# Editing a minibinder against inorganic diphosphatase

The starting design was a helical minibinder of 93 residues, set against inorganic diphosphatase through its second and third helices and a following loop. All structures and binding outcomes here came from computation, not from experiments.

Target sequence: MKNSIPNYQHFLGQQLTVKVDRPLGSRHPEYHYQYPVNYGFIPNTQAEDREEIDAYILGVNEPISEFTGQCIAIIFRHDDCENKLIIAPEKSSFSDEDISIAVHFQEQYFQTEVVRGS

Starting design: NSRVIRIVREVIEEKEGRYEREVEERVAQGEPRLAAEPRVGSRIRRLALKAIREALERVVSPEELEEYMALLRQAFRRNGSKALAIFVRLVNQ

Predicted structure:
Amino acid sequence: MKNSIPNYQHFLGQQLTVKVDRPLGSRHPEYHYQYPVNYGFIPNTQAEDREEIDAYILGVNEPISEFTGQCIAIIFRHDDCENKLIIAPEKSSFSDEDISIAVHFQEQYFQTEVVRGS
Amino acid sequence: NSRVIRIVREVIEEKEGRYEREVEERVAQGEPRLAAEPRVGSRIRRLALKAIREALERVVSPEELEEYMALLRQAFRRNGSKALAIFVRLVNQ
Repeated sequence: MKNSIPNYQHFLGQQLTVKVDRPLGSRHPEYHYQYPVNYGFIPNTQAEDREEIDAYILGVNEPISEFTGQCIAIIFRHDDCENKLIIAPEKSSFSDEDISIAVHFQEQYFQTEVVRGS
Repeated sequence: NSRVIRIVREVIEEKEGRYEREVEERVAQGEPRLAAEPRVGSRIRRLALKAIREALERVVSPEELEEYMALLRQAFRRNGSKALAIFVRLVNQ
């Protein structure tokens, strides 16, 4: 089963609200690795199989429960059905390398690519 | 509710067995368990959700289907290995 980048590209540049259910410092409930960033999902969105889309929050260095920011990138997983979004404060600046490093703790198990807006 | 729960239970239990077999196969072939578990887990969860949707759409209305699928996704998101128990609690509220 293969993901498609076009299904996610319309989010780039949008202001989106993330509900955080994996706060910075928490552990994954099954695999126990720690989250060095806030992670959650975007309510009222649908990925493949009608799941709400997951998102990483960069640029916030404390645990939070909710965040509204700009979608600055897509994490495209070549070997999975789910892509993830990168949400950051408005006018923040993150390189592709910054993003890759920030999400490596979880994305290291997948074949991924950082996708930016045109 | 009891027919829905039975269908969900059967699919989840089958997929849990498949998860265990696939992880052990990868480990036996030399893949570190720490890498194998999240890779297999991500795929099996999606297969479970797809199989459950297909089974339930034959027995509930489209509106009921979306309600059950939302609860099931919430259950998996809270804890994939305990998703069935969480789903049952959510349905019985």

On binder helix 2, A35, E37, P38, R39 and S42 lay across an aromatic patch formed by target Y31, Y109 and F110, while binder R45 and R46 paired with nearby acidic residues. From helix 3, binder R77 formed salt bridges with target D21 and D54. In the binder's loop, N79 and S81 met target P29 and E30.

Each design was made from, and compared with, the best one so far, called the parent sequence. All edits were to the binder.

## Design 1: P38V + L49N

P38V + L49N ranked far higher than the start and became the parent sequence. In helix 2, valine kept proline's contacts with target Y31 and Y109 and added F110, while binder L34 came against target Y31. Asparagine largely gave up leucine's contact with target E51. Better nonpolar packing and a more regular helix may have helped, as might removing a leucine from beside an acid.

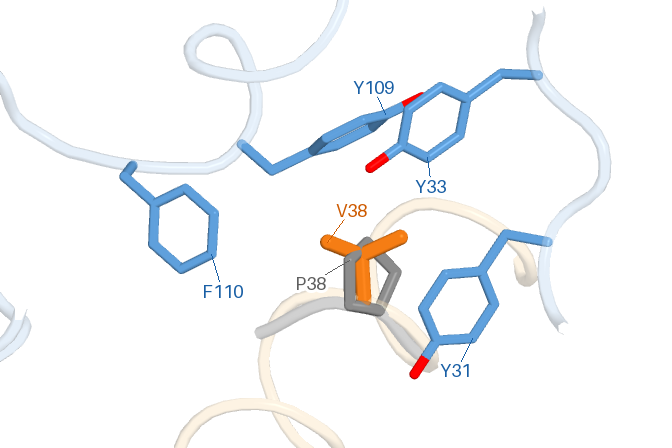
P38V, with the old side chain in gray, the new one in orange, and target Y31, Y33, Y109 and F110 in blue. The close-ups each come from a single predicted structure, whose polar contacts are dashed; the text counts only contacts that most of the models share.

## Design 2: R39Q + R73D

R39Q + R73D ranked lower and was dropped. Glutamine preserved arginine's packing and hydrogen bond with target Y109. In helix 3, an arginine that had only grazed target E51 and E52 became a negative charge beside them, making repulsion the likelier cause.

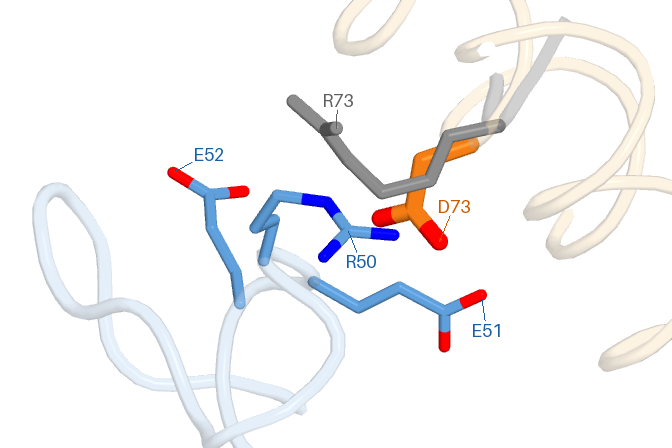
R73D beside target R50, E51 and E52.

## Design 3: R39K + R45T

R39K + R45T ranked about level with the parent sequence, which stayed in place. Lysine traded the hydrogen bond to the backbone of target Y109 for a salt bridge with target D79 and contact with F110. Threonine lost the bridge to target E82. Either the changes offset each other or neither mattered much.

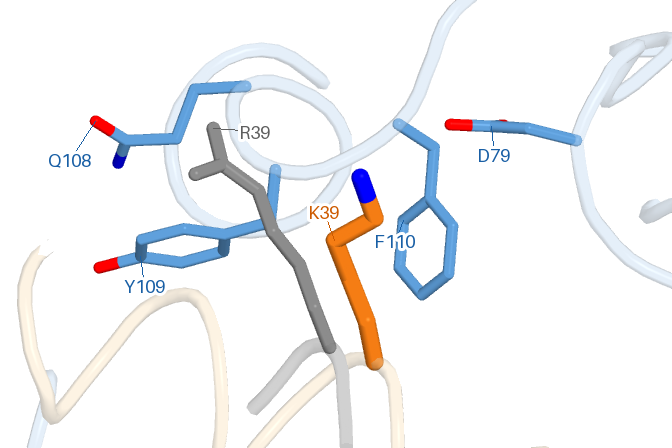
R39K with target D79, Q108, Y109 and F110.

## Design 4: Y19K + V88I

Y19K + V88I ranked higher, and both edits were carried forward. In helix 1, tyrosine had only brushed target Y31, whereas lysine formed a salt bridge with target E30. Binder S81 also settled against that glutamate. Position 88, in helix 4, had no lasting target contact before or after, so the new charge pair seemed the more direct explanation.

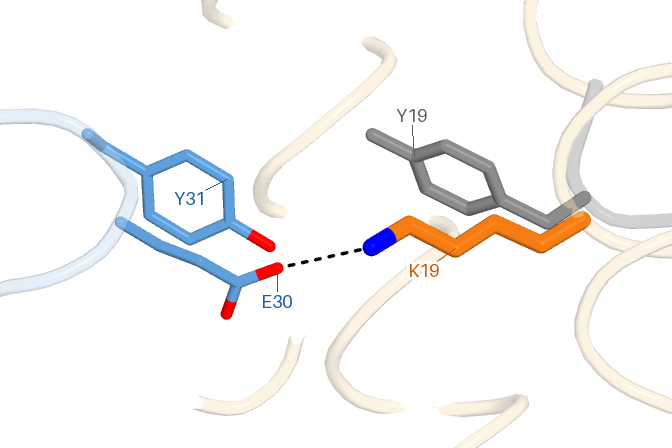
Y19K near target E30 and Y31.

## Design 5: K19Y + N79H

With K19Y + N79H, the design ranked lower and was set aside. Restoring tyrosine removed the bridge to target E30, consistent with a useful role for lysine. Histidine in the loop also made less contact with target P29 than asparagine had, and binder S81 lost its packing against target E30.

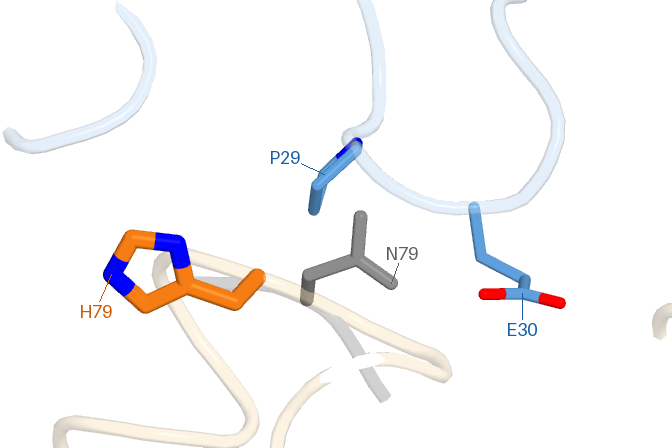
N79H beside target P29 and E30.

## Design 6: E37Y + R77Y

E37Y + R77Y ranked far lower and was discarded. Binder Y37 still touched target Y31, but the backbone hydrogen bond was gone. Binder Y77 lay against target D21 and R22 with hydrogen bonds, yet a neutral ring could not replace arginine's salt bridges to target D21 and D54. Those losses probably outweighed the new contacts helix 2 made with target E51.

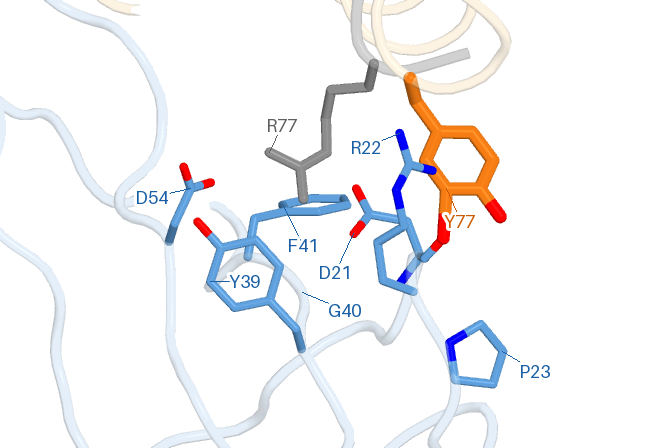
R77Y among target D21, R22, F41 and D54.

## Design 7: V38F + S81Q

V38F + S81Q ranked far lower, leaving the parent sequence unchanged. Phenylalanine added target Y33 to valine's contacts, and glutamine kept serine's hold on target E30. However, binder K19 lost its salt bridge and binder E37 its backbone hydrogen bond. The larger side chains may have displaced these neighbors.

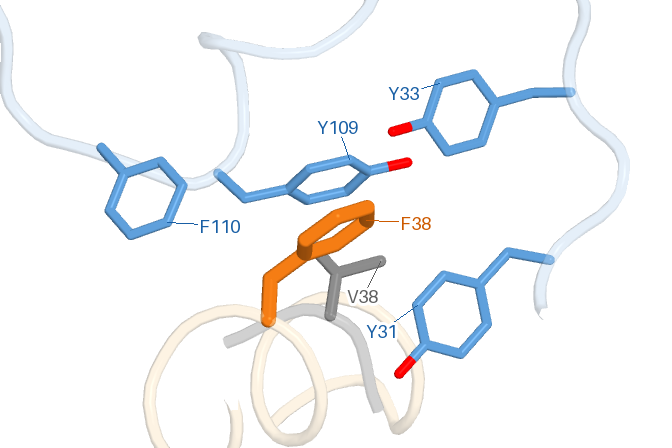
V38F against target Y31, Y33, Y109 and F110.

## Design 8: S42N + E66D

S42N + E66D left the rank essentially unchanged and was not adopted. Asparagine, like serine, hydrogen-bonded to target D80 and touched target F110. The shorter aspartate in helix 3 lost the salt bridge to target R50, suggesting that this pair contributed little.

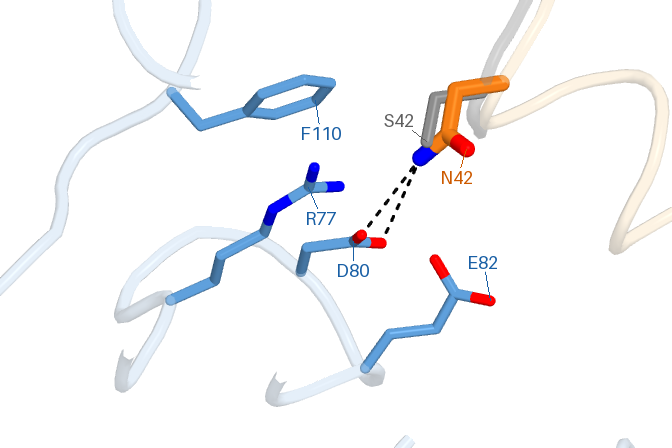
S42N with target R77, D80, E82 and F110.

## Design 9: V38W + R46N

V38W + R46N ranked lower and was not kept. Tryptophan extended to target Y33 and Q106, but the salt bridge from binder K19 and the backbone bond from binder E37 disappeared, as they had with phenylalanine. Asparagine also gave up arginine's bridge to target D80. Extra aromatic contact apparently did not repay the polar losses.

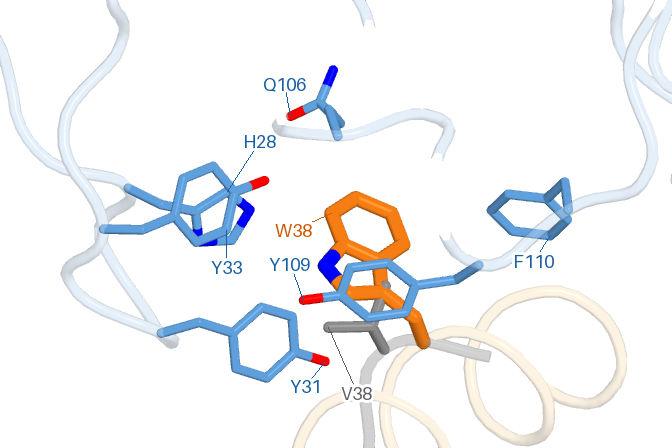
V38W among target H28, Y31, Y33, Q106, Y109 and F110.

## Design 10: M69R + R78L

M69R + R78L ranked higher and became the parent sequence. Methionine in helix 3 had made no stable target contact, but arginine bridged to target E51 and E52, a plausible source of the gain. Position 78 only skimmed target P29 with either residue. Binder R73 took over contact with target F41 from binder R77, which now sat near the positive target R22.

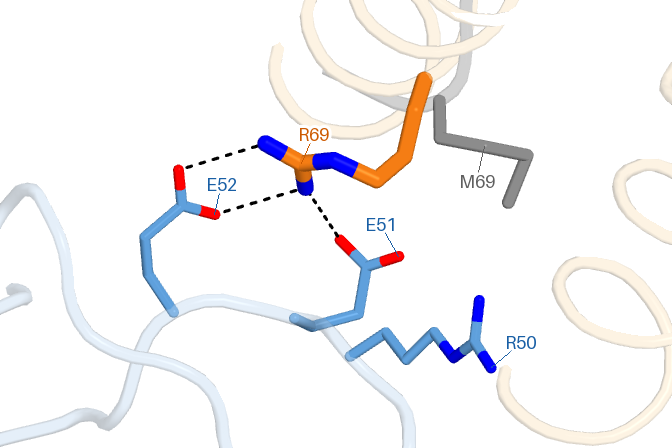
M69R beside target R50, E51 and E52.

## Design 11: V38W + S81Y

The V38W + S81Y design ranked far lower and was dropped. Tryptophan reached target H28, Y33 and Q106 but left F110, and binder K19 again lost its bridge. Tyrosine retained serine's contacts with target E30. Crowding at either edited position could have been responsible.

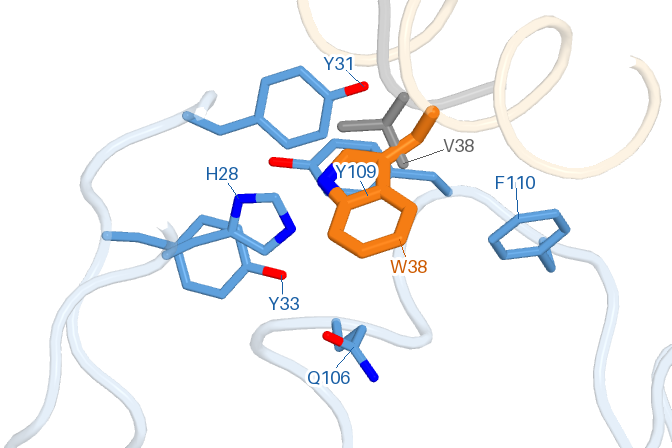
V38W with target H28, Y31, Y33, Q106, Y109 and F110.

## Design 12: R45M + N79T

R45M + N79T ranked far lower, so the parent sequence stood. Methionine lost the bridge to target E82, threonine loosened from target P29, and binder S81 lost its backbone bond to target E30. Because design 3 had tolerated losing the same bridge, albeit while gaining another, the disturbed loop was the stronger suspect.

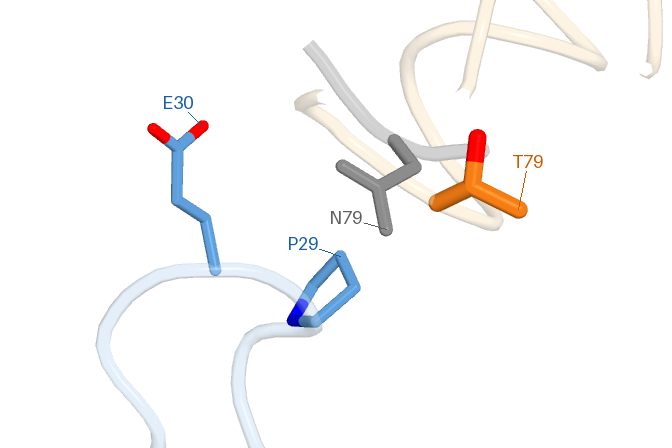
N79T near target P29 and E30.

## Design 13: N49S + R77W

N49S + R77W ranked far lower and was discarded. Serine gained a hydrogen bond to target E51. Tryptophan rested on target D21, R22 and P23 without arginine's salt bridges or backbone bond, and binder R45 lost its bridge too. As in design 6, an aromatic ring seemed a poor substitute for positive charge here.

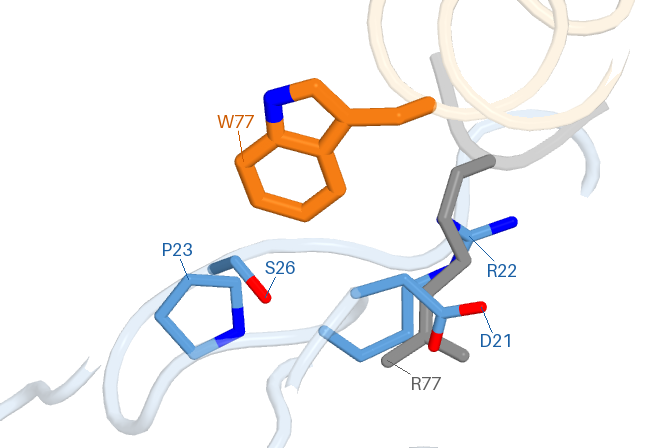
R77W with target D21, R22, P23 and S26, with the old binder overlaid on the new pose.

## Design 14: R69H + S81R

After R69H + S81R, the design ranked lower and was not kept. Histidine, shorter and mostly neutral, lost the bridges to target E51 and E52. Arginine in the loop added a hydrogen bond to the backbone of target E30, apparently too little to compensate.

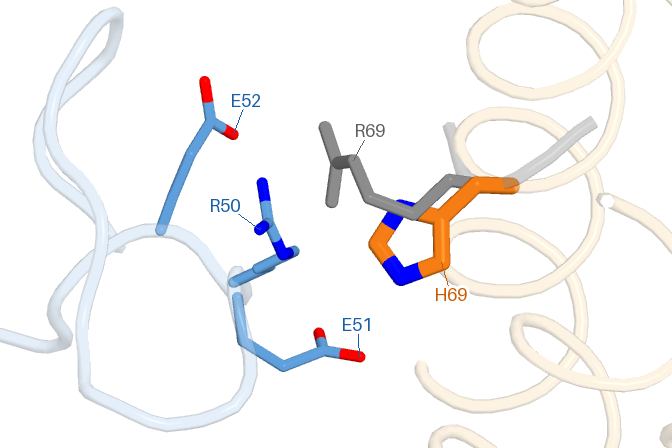
R69H beside target R50, E51 and E52.

## Design 15: E37D + N79E

E37D + N79E ranked far lower and was set aside. Aspartate kept glutamate's contacts with target Y31, while binder E79 made only faint contact with target P29. The contacts did not explain so large a fall, though an added negative charge near target E30 may have contributed.

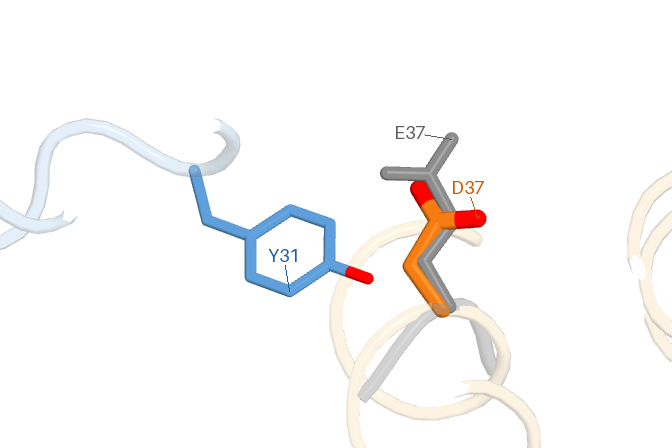
E37D against target Y31.

## Design 16: G17P + R45K

G17P + R45K ranked lower than the parent sequence, which was retained. Lysine kept the bridge to target E82 and added one to target E51, but binder R69 lost its bridges to target E51 and E52, perhaps through competition. Proline, like glycine, made no lasting target contact, although it could have strained helix 1.

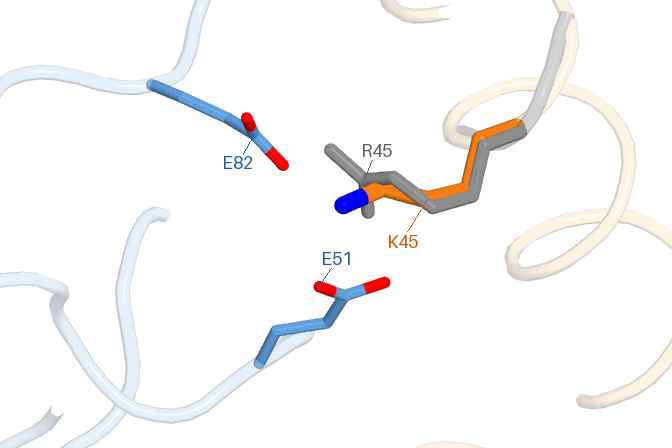
R45K with target E51 and E82.

## Design 17: A35T + R53M

A35T + R53M ranked lower and was dropped. Methionine kept contact with target R50 while removing a like-charge pairing. Threonine, however, loosened alanine's contact with target Y109, binder E37 lost packing against target Y31, and binder R69 let go of target E51. These losses may have outweighed that relief and the new bridges from binder R39 and R45.

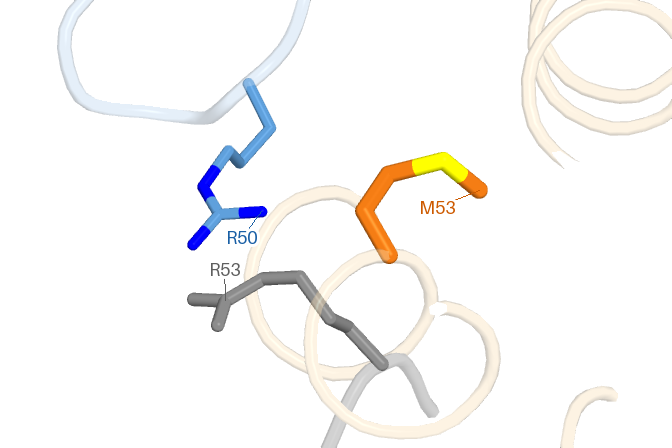
R53M beside target R50.

## Design 18: V38Y + S42N

V38Y + S42N ranked far lower and was not adopted. Tyrosine added a hydrogen bond to target Q106, but binder position 42 lost its bond to target D80, and binder N79 slipped from target P29. Since S42N had been tolerated in design 8, the bulky ring was the likelier problem.

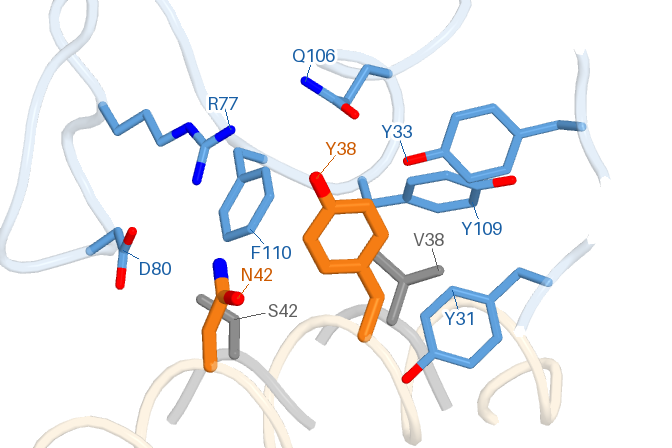
V38Y + S42N with target Y31, Y33, R77, D80, Q106, Y109 and F110.

## Design 19: A35L + R46N

A35L + R46N ranked lower and was not carried forward. Leucine still met target Y109, but binder E37 lost packing against target Y31. Asparagine touched target D49, C81 and E82 without arginine's bridge to D80. Either the added bulk or the lost charge could account for the decline.

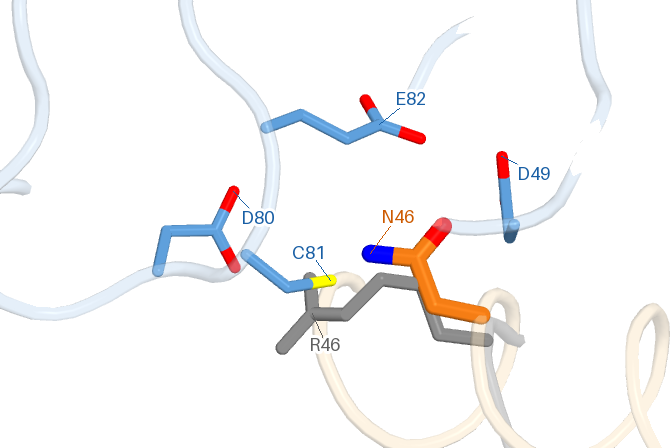
R46N among target D49, D80, C81 and E82.

## The final design

Design 10 was the best overall. It carried Y19K + P38V + L49N + M69R + R78L + V88I, ranked far higher than the start, and had a confidently predicted interface.

Final sequence: NSRVIRIVREVIEEKEGRKEREVEERVAQGEPRLAAEVRVGSRIRRLANKAIREALERVVSPEELEEYRALLRQAFRLNGSKALAIFIRLVNQ

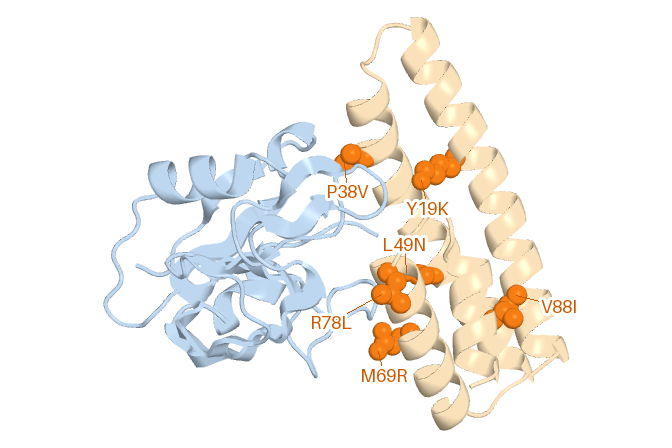
The final complex, with the target in pale blue, the binder in pale orange, and side chains that differ from the start as orange spheres.

## What this target wants from a binder

The predictions favored long, positive side chains facing the target's acids: binder K19 at target E30, binder R46 at target D80, binder R69 and R73 across target E51, E52 and D54, and binder R77 at target D21 and D54. Because edits came in pairs, each single-position preference remained an inference.

Against target Y31, Y109 and F110, they favored compact nonpolar residues, binder A35 and V38, supported by binder L34, E37 and R39. Beside target P29 and E30, they favored the small polar binder residues N79 and S81. Binder positions 39, 42, 45 and 66 each tolerated a change in one pairing.

The changes to avoid, for predicted binding, were aromatic rings at binder positions 38 or 77, an acid at 73, loss of positive charge at 19, 46 or 69, larger residues at 35 or 81, and replacement of E37 or N79. New contacts seldom helped when they came at the cost of established salt bridges and backbone hydrogen bonds.